Antibody mutations against a DUF5615 family PIN-like protein

The target is a DUF5615 family PIN-like protein from Bacteroidota, with its residues written unprefixed: MKFLANENFPLKSFRILQDKGYDIKHIGLELPSVTDEEVMAFAIEEGRAIITFDSDYGELVYKHGYKPPGVIYLRWK

The starting antibody Fv has heavy (H:) and light (L:) chains, each numbered sequentially: VH: QVQLQQSGPELVKPGASVKMSCKASGYTFTDDNIGWVKQRTGQGLEWIGEIKPENGDTYYNEKFKDKATLTADKSSNTAYMQLSSLTSEDSAVYFCARLNKGLRFALDYWGQGTTVTVSS VL: DIELTQSPASLSASVGETVTITCRASGNIFSFLAWYQQKQGKSPQLLVYKASNLADGVPSRFSGSGSGTQYSLKINSLQPEDFGSYYCQHTIGSRARTFGGGTKLEIK

The predicted pose of the binder on its target:
């Protein structure tokens, strides 16, 4: 499965996942000043599940009818 | 002022290879990607592919992945395209252009083009 | 790969008229669309990026619009210097960033 970390995803966590062999990109390294809608569009076009700590991405999918491969919301225990 | 200066015209024989250059100035070379576009005489524009000068990553149009090889040299601010196994179908003008990330990958500055003529 | 169908292939119009060129994508490109003008024997020049934003120095008589799979370039009050060819290009993702087939604009 391919992944896309959102702009606020910690770069250290991104590098750890990358080092473990996941096919992951970080949107902040791909596009400057990205919007949530652009993150969604990029994820859909590249076939990447969004990985984020930001719960707003679920609402964005509903509101705009975007269909990314998935949204993985990480939570702090 | 952003400028992309391309190498001069090439006259080559079928089956040979050619390597052309695109020297960038007026901006930080590693900030944006370099794209390559083909145009045959009287025809439209074809996307070939792009290179990220920062790390050398390349992305090709599937049609060109066995035809074109893209490289970049950060020390000279120069991108290169090599075309292999040339045929008459490769006779065209080849443009390099800056893929501006802030403009969502629009090609905002273009080189003057390199004309390749493949003759038997 | 997303294909772009540009229409019309050629267009004749008089100075002062308003013309519209269309670009249809085979799949959603989320407004990652650029428009270029190319005059005979010259390199293309950027007109519009992200479907509707004018590039620096482009006259306000040019405008881009659209979303999803349907996009347009409009030229109000056509001028003699607007003669040439026009191309759309989708720019989403890192896959092939294909061009439309082009529109040749001729002034009557």
């Amino acid at each position: 499965m391919k992944f896309l970390a959102n702009e606020n995803f910690p770069l250290k966590s991104f590098r750890i996942l990358q080092d473990k062999g996941y096919d992951i990109k970080h949107i902040g390294l791909e596009l400057p000043s990205v919007t949530d809608e652009e993150v969604m569009a990029f994820a859909i076009e590249e076939g990447r599940a969004i990985i984020t700590f930001d719960s707003d991405y679920g609402e964005l999918v509903y509101k705009h009818g975007y269909k990314p491969p998935g949204v993985i919301y990480l939570r702090w225990k | 002022q952003v400028q992309l200066q391309q190498s001069g015209p090439e006259l080559v024989k079928p089956g040979a290879s050619v390597k052309m250059s695109c020297k960038a100035s007026g901006y930080t070379f590693t900030d944006d990607n370099i794209g390559w576009v083909k145009q045959r005489t009287g025809q439209g524009l074809e996307w070939i592919g792009e290179i990220k000068p920062e790390n050398g990553d390349t992305y090709y149009n599937e049609k060109f992945k066995d035809k074109a090889t893209l490289t970049a040299d950060k020390s000279s601010n120069t991108a290169y395209m090599q075309l292999s196994s040339l045929t008459s179908e490769d006779s065209a003008v080849y443009f390099c252009a800056r893929l501006n990330k802030g403009l969502r990958f629009a090609l905002d500055y273009w080189g003057q083009g390199t004309t390749v003529t493949v003759s038997s | 790969d997303i294909e772009l169908t540009q229409s019309p292939a050629s267009l004749s119009a008089s100075v002062g008229e308003t013309v519209t060129i269309t670009c249809r994508a085979s799949g959603n490109i989320f407004s990652f669309l650029a428009w270029y003008q190319q005059k005979q024997g010259k390199s293309p020049q950027l007109l519009v990026y992200k479907a509707s934003n004018l590039a620096d120095g482009v006259p306000s008589r040019f405008s881009g619009s659209g979303s999803g799979t349907q996009y347009s370039l409009k030229i109000n009050s056509l001028q003699p210097e607007d003669f040439g060819s026009y191309y759309c290009q989708h720019t989403i993702g890192s896959r092939a960033r294909t061009f439309g087939g082009g529109t040749k604009l001729e002034i009557k």

All structures and outcomes here come from computation, and none from measurement.

Problem 1. What does L:I92L, in CDR-L3, do to the starting design?

Solution. The mutant is predicted to bind better and becomes the baseline. Isoleucine rests against the target's helical residues A41 and E45, and leucine keeps both while also reaching F42. L:H90 gains contact with E45, although L:R95 loses its salt bridge and backbone hydrogen bond there. Leucine branches farther from the backbone, which may suit this helix face.

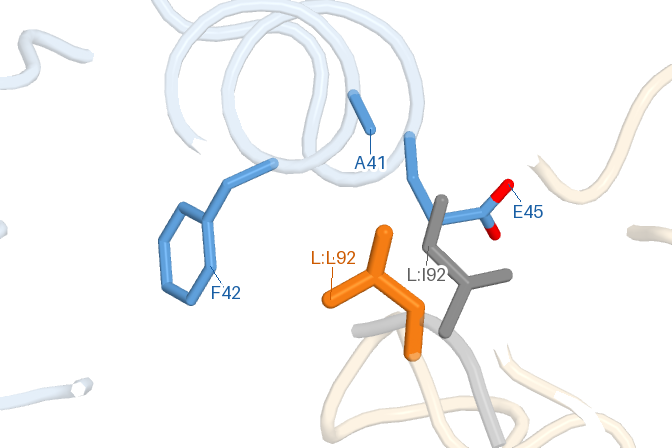
L:I92L beside A41, F42 and E45, with the old side chain gray, the new one orange and target residues blue. These views use one predicted model apiece and draw its polar contacts as dashes; the text follows the consensus of the predictions, so the two can differ.

Problem 2. How does the baseline respond to H:F105Y in CDR-H3 together with L:R95Y in CDR-L3?

Solution. Predicted binding improves, and both mutations are kept. H:F105 touches E30, L31 and F42. Tyrosine preserves the hydrophobic contacts with L31 and F42 and hydrogen-bonds to both the side chain and backbone of E30. L:R95 sits near the likewise positive K2, which the neutral tyrosine only grazes. Added hydrogen bonds, reduced repulsion or both could account for the gain.

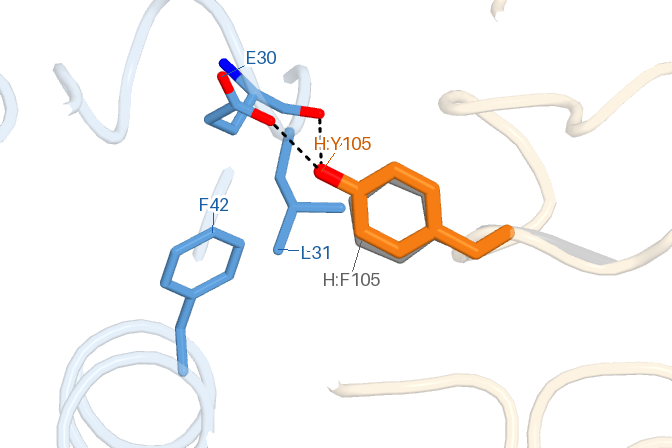
H:F105Y with E30, L31 and F42.

Problem 3. What happens with H:Y105F and L:L92I, which restore two starting residues?

Solution. This mutant is predicted to bind far worse, so the baseline stands. Phenylalanine loses the E30 hydrogen bonds and the F42 contact, retaining only L31. Isoleucine still touches A41, F42 and E45, but L:F32 loses A41 and L:H90 loses E45. L:Y95, despite a new contact with E46, is evidently not enough to offset the two reversions.

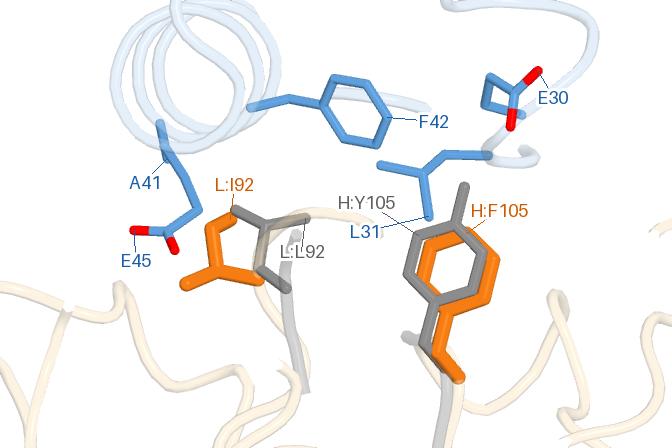
L:L92I and H:Y105F with E30, L31, A41, F42 and E45.

Problem 4. What is the effect of H:R104D in CDR-H3 with L:F30N in CDR-L1?

Solution. Predicted binding is much worse, and the mutant has no reliable docked position. In the baseline, H:R104 lies against L31 and E38, forms a salt bridge with E38 and hydrogen-bonds to the loop backbone at P32 and S33. Aspartate would bring a negative charge toward E38. Asparagine also removes the L:F30 ring that covers E37, A41, I44 and Y66, so either change could be responsible.

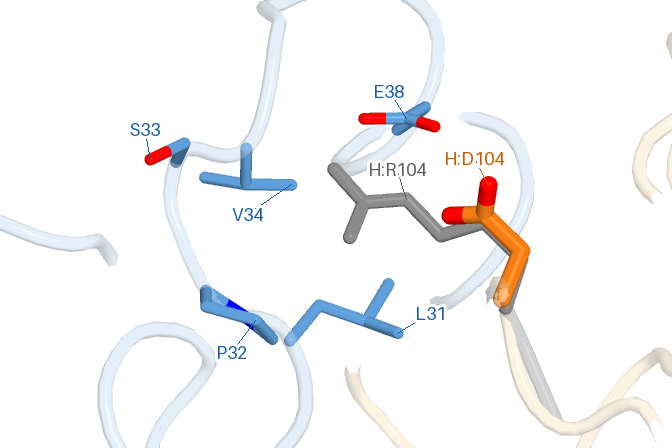
H:R104D, overlaid on the baseline pose, with L31, P32, S33, V34 and E38.

Problem 5. How does H:Y59W in CDR-H2 fare alongside L:L92R?

Solution. The pair is predicted to bind far worse, leaving the binding geometry uncertain. H:Y59 leans on the strand residue K25, where tryptophan may be too bulky. Arginine at L:92 could in principle pair with E45, but it would also put a charge against nonpolar A41 and F42. The two effects cannot be separated.

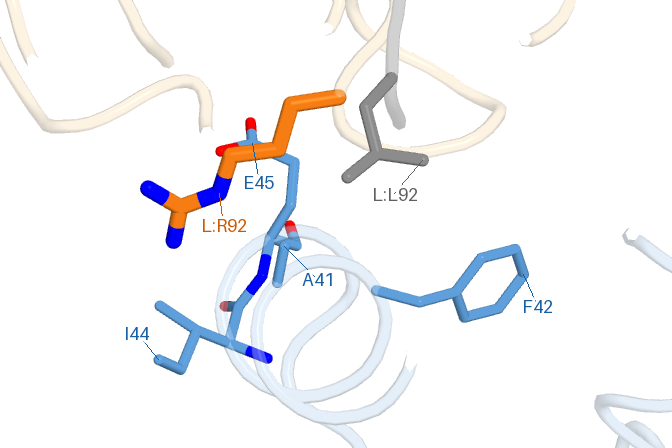
L:L92R, overlaid on the baseline pose, with A41, F42, I44 and E45.

Problem 6. What follows from H:R104K combined with L:F32L in CDR-L1?

Solution. Binding is expected to be much worse, and no dependable complex emerges. Lysine keeps the charge but lacks arginine's broad guanidinium group, which can engage E38 and the P32 and S33 backbone at once. Leucine stays hydrophobic but lacks the flat ring that L:F32 lays against L31, E38 and A41. At one position at least, shape seems to matter beyond chemical class.

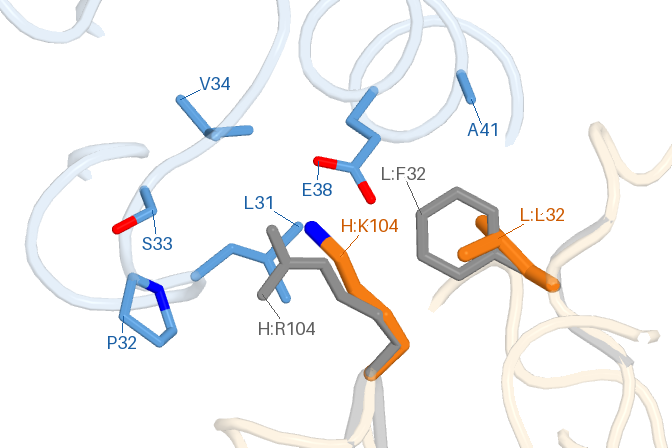
H:R104K and L:F32L, overlaid on the baseline pose, with L31, P32, S33, V34, E38 and A41.

Problem 7. What do H:K101L in CDR-H3 and L:L92N do together?

Solution. The mutant is predicted to bind worse. H:K101 hydrogen-bonds to the backbone of L29, whereas leucine merely brushes L29 through P32. Asparagine at L:92 gains a hydrogen bond to the A41 backbone and still touches E45, but loses F42. The salt bridge from H:K52 to E30 also disappears. The one new bond apparently does not repay these losses.

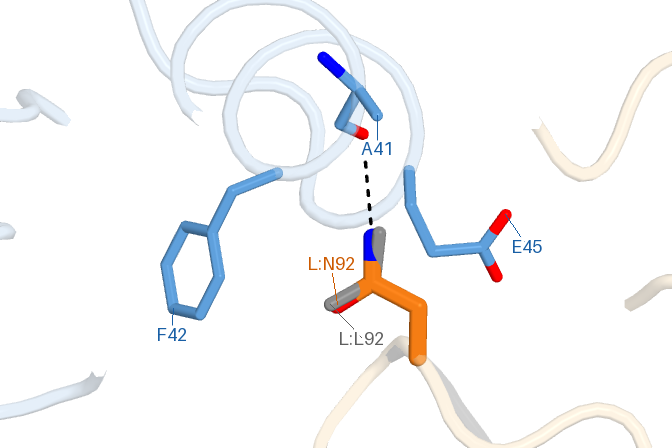
L:L92N with A41, F42 and E45.

Problem 8. How does L:L92V compare with the baseline?

Solution. Valine is predicted to bind far worse. It keeps A41 and E45 but falls short of F42. Reach may be only part of the reason, since isoleucine touches F42 in mutant 3. Both valine and isoleucine branch next to the backbone and both fare worse than leucine as single changes, suggesting a preference for leucine's shape.

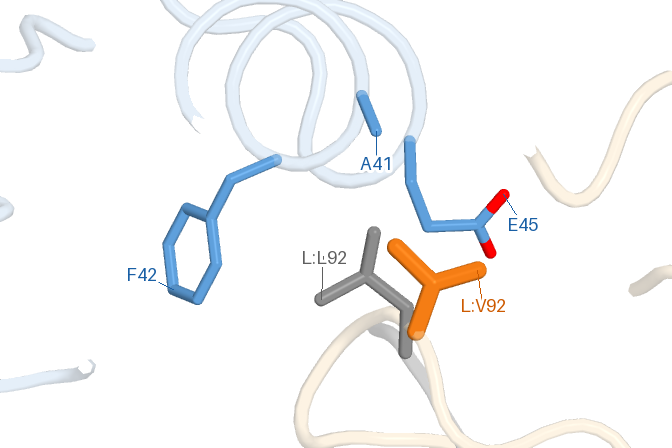
L:L92V with A41, F42 and E45.

Problem 9. What does L:F32P do on its own?

Solution. The prediction is for worse binding. Phenylalanine spans L31, E38 and A41, while proline makes no lasting contact with the target. A new hydrogen bond from L:H90 to E45 and contact between L:Y95 and K2 do not compensate. The lost ring is the likely cause, though proline may also reshape the loop.

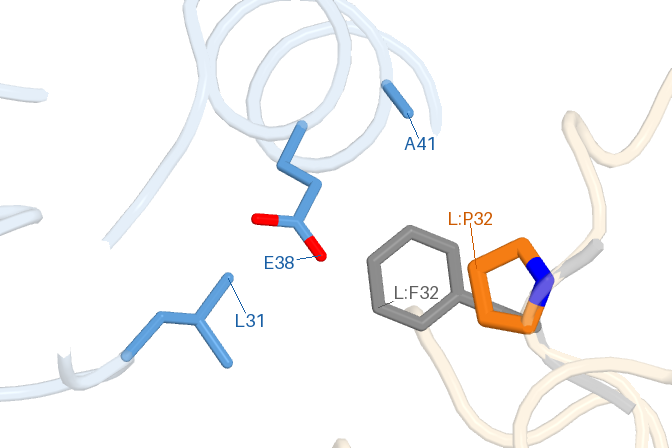
L:F32P with L31, E38 and A41.

Problem 10. What is the result of pairing H:Y59R with L:F32H?

Solution. Predicted binding falls sharply, and the antibody cannot be placed with confidence. Arginine would set a positive charge beside K25, where tyrosine makes a neutral contact. Histidine offers a smaller, more polar ring than phenylalanine to L31, E38 and A41. Both are plausible liabilities, but this mutant isolates neither.

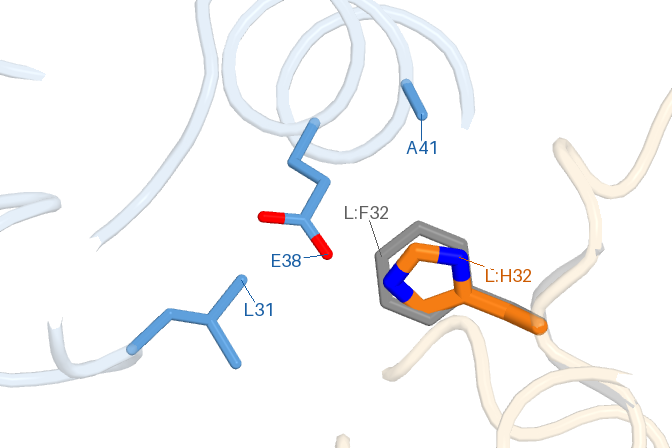
L:F32H, overlaid on the baseline pose, with L31, E38 and A41.

Problem 11. How does H:Y59L perform alone?

Solution. It is predicted to bind far worse, with no trustworthy pose. Leucine may be a poor substitute for tyrosine's polar-tipped ring beside the charged K25. That single baseline contact does not explain so large a drop, but the position is clearly sensitive.

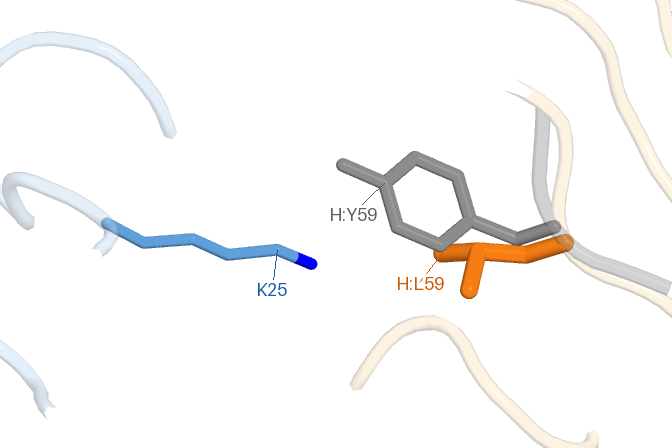
H:Y59L with K25.

Problem 12. What happens when L:L92I is joined by the neighboring L:G93F?

Solution. Much worse binding is predicted, and the docking is unresolved. Isoleucine gives up the leucine favored against A41, F42 and E45. L:G93 only skims E45 and E46, and a large nonpolar ring might crowd these acids or strain the loop. Its share of the loss is unknown, since isoleucine is already unfavorable.

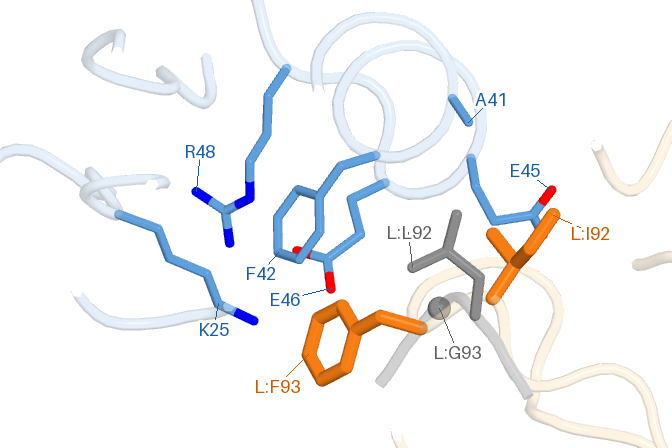
L:L92I and L:G93F, overlaid on the baseline pose, with K25, A41, F42, E45, E46 and R48.

Problem 13. What is the effect of H:Y105D with L:S94Y in CDR-L3?

Solution. This combination is predicted to bind far worse and yields no credible complex. Aspartate removes the ring from L31 and F42 and would face the negative E30. The small L:S94 hydrogen-bonds to K25 and E46, with a further bond from its backbone to E46. Tyrosine probably cannot put its hydroxyl in the same place, so both sites may suffer.

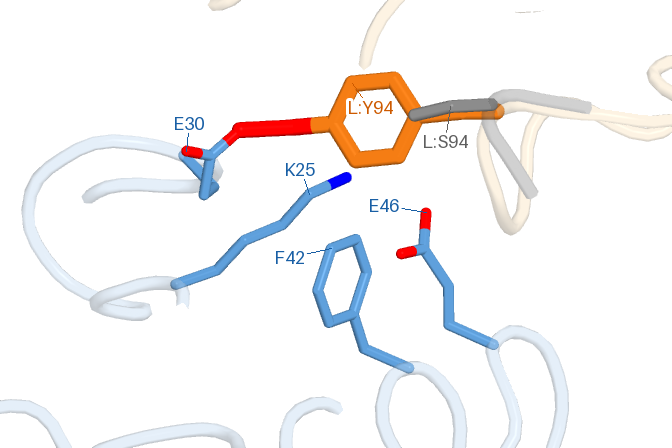
L:S94Y with K25, E30, F42 and E46.

Problem 14. How do H:Y105N and L:S94D fare at those same positions?

Solution. The mutant is predicted to bind much worse. Asparagine loses the E30 hydrogen bonds and the F42 contact, and scarcely reaches L31. Aspartate forms a salt bridge with K25 and keeps the backbone bond to E46, but brings its own charge close to that acid. Neutral serine can serve both partners without such a conflict. L:F32 also loses A41 and L:H90 loses E45, so the damage may have several sources.

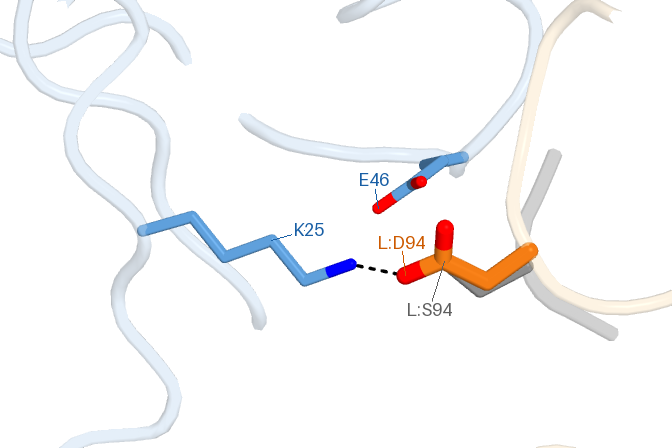
L:S94D with K25 and E46.

Problem 15. What do H:Y59D and L:G93N do to the baseline?

Solution. The mutant is predicted to bind better, and both mutations are retained. Aspartate replaces tyrosine's packing on K25 with a salt bridge, so an aromatic ring is not essential at H:59. Where glycine hardly meets the target, asparagine hydrogen-bonds to the E45 backbone and rests against E46. L:F30 gains contact with E45, while H:K52 comes near the like charge of K25. Either mutation, or both, may supply the gain.

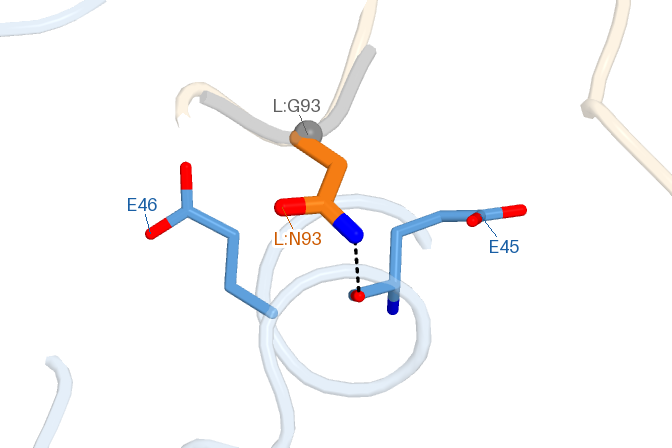
L:G93N with E45 and E46.

Mutant 15 is the best design overall, carrying H:Y59D, H:F105Y, L:I92L, L:G93N and L:R95Y. It is predicted to bind far better than the starting antibody, and its modelled interface is moderately confident.

Its sequence is: VH: QVQLQQSGPELVKPGASVKMSCKASGYTFTDDNIGWVKQRTGQGLEWIGEIKPENGDTDYNEKFKDKATLTADKSSNTAYMQLSSLTSEDSAVYFCARLNKGLRYALDYWGQGTTVTVSS VL: DIELTQSPASLSASVGETVTITCRASGNIFSFLAWYQQKQGKSPQLLVYKASNLADGVPSRFSGSGSGTQYSLKINSLQPEDFGSYYCQHTLNSYARTFGGGTKLEIK

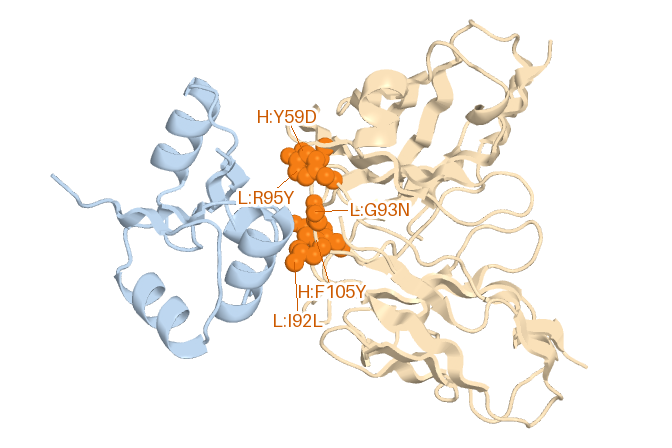
The final complex, with the target pale blue, the antibody pale orange and side chains that differ from the start as orange spheres.

The predictions favor nonpolar packing on L31, A41 and F42, surrounded by well-matched polar contacts. Single mutations support leucine at L:92 over isoleucine or valine, and phenylalanine at L:32 over proline. Paired mutations, which are less decisive, favor the ring of L:F30 on the helix, tyrosine at H:105 to combine packing with hydrogen bonds to E30, arginine at H:104 for E38 and the nearby loop backbone, and lysine at H:101 for the L29 backbone. H:K52 and L:K50 add salt bridges to E30 and E38, though neither is itself mutated.

Around K25, E45 and E46, the predictions favor compact polar side chains: aspartate at H:59, asparagine at L:93 and serine at L:94. Beside them, neutral L:Y95 hydrogen-bonds to R48 in the final model. The changes to avoid are leucine at H:59, beta-branching at L:92 and removal of the interface rings at L:32 or H:105, and probably also bulky residues at L:93 or L:94 and new charges that face like charges on the target.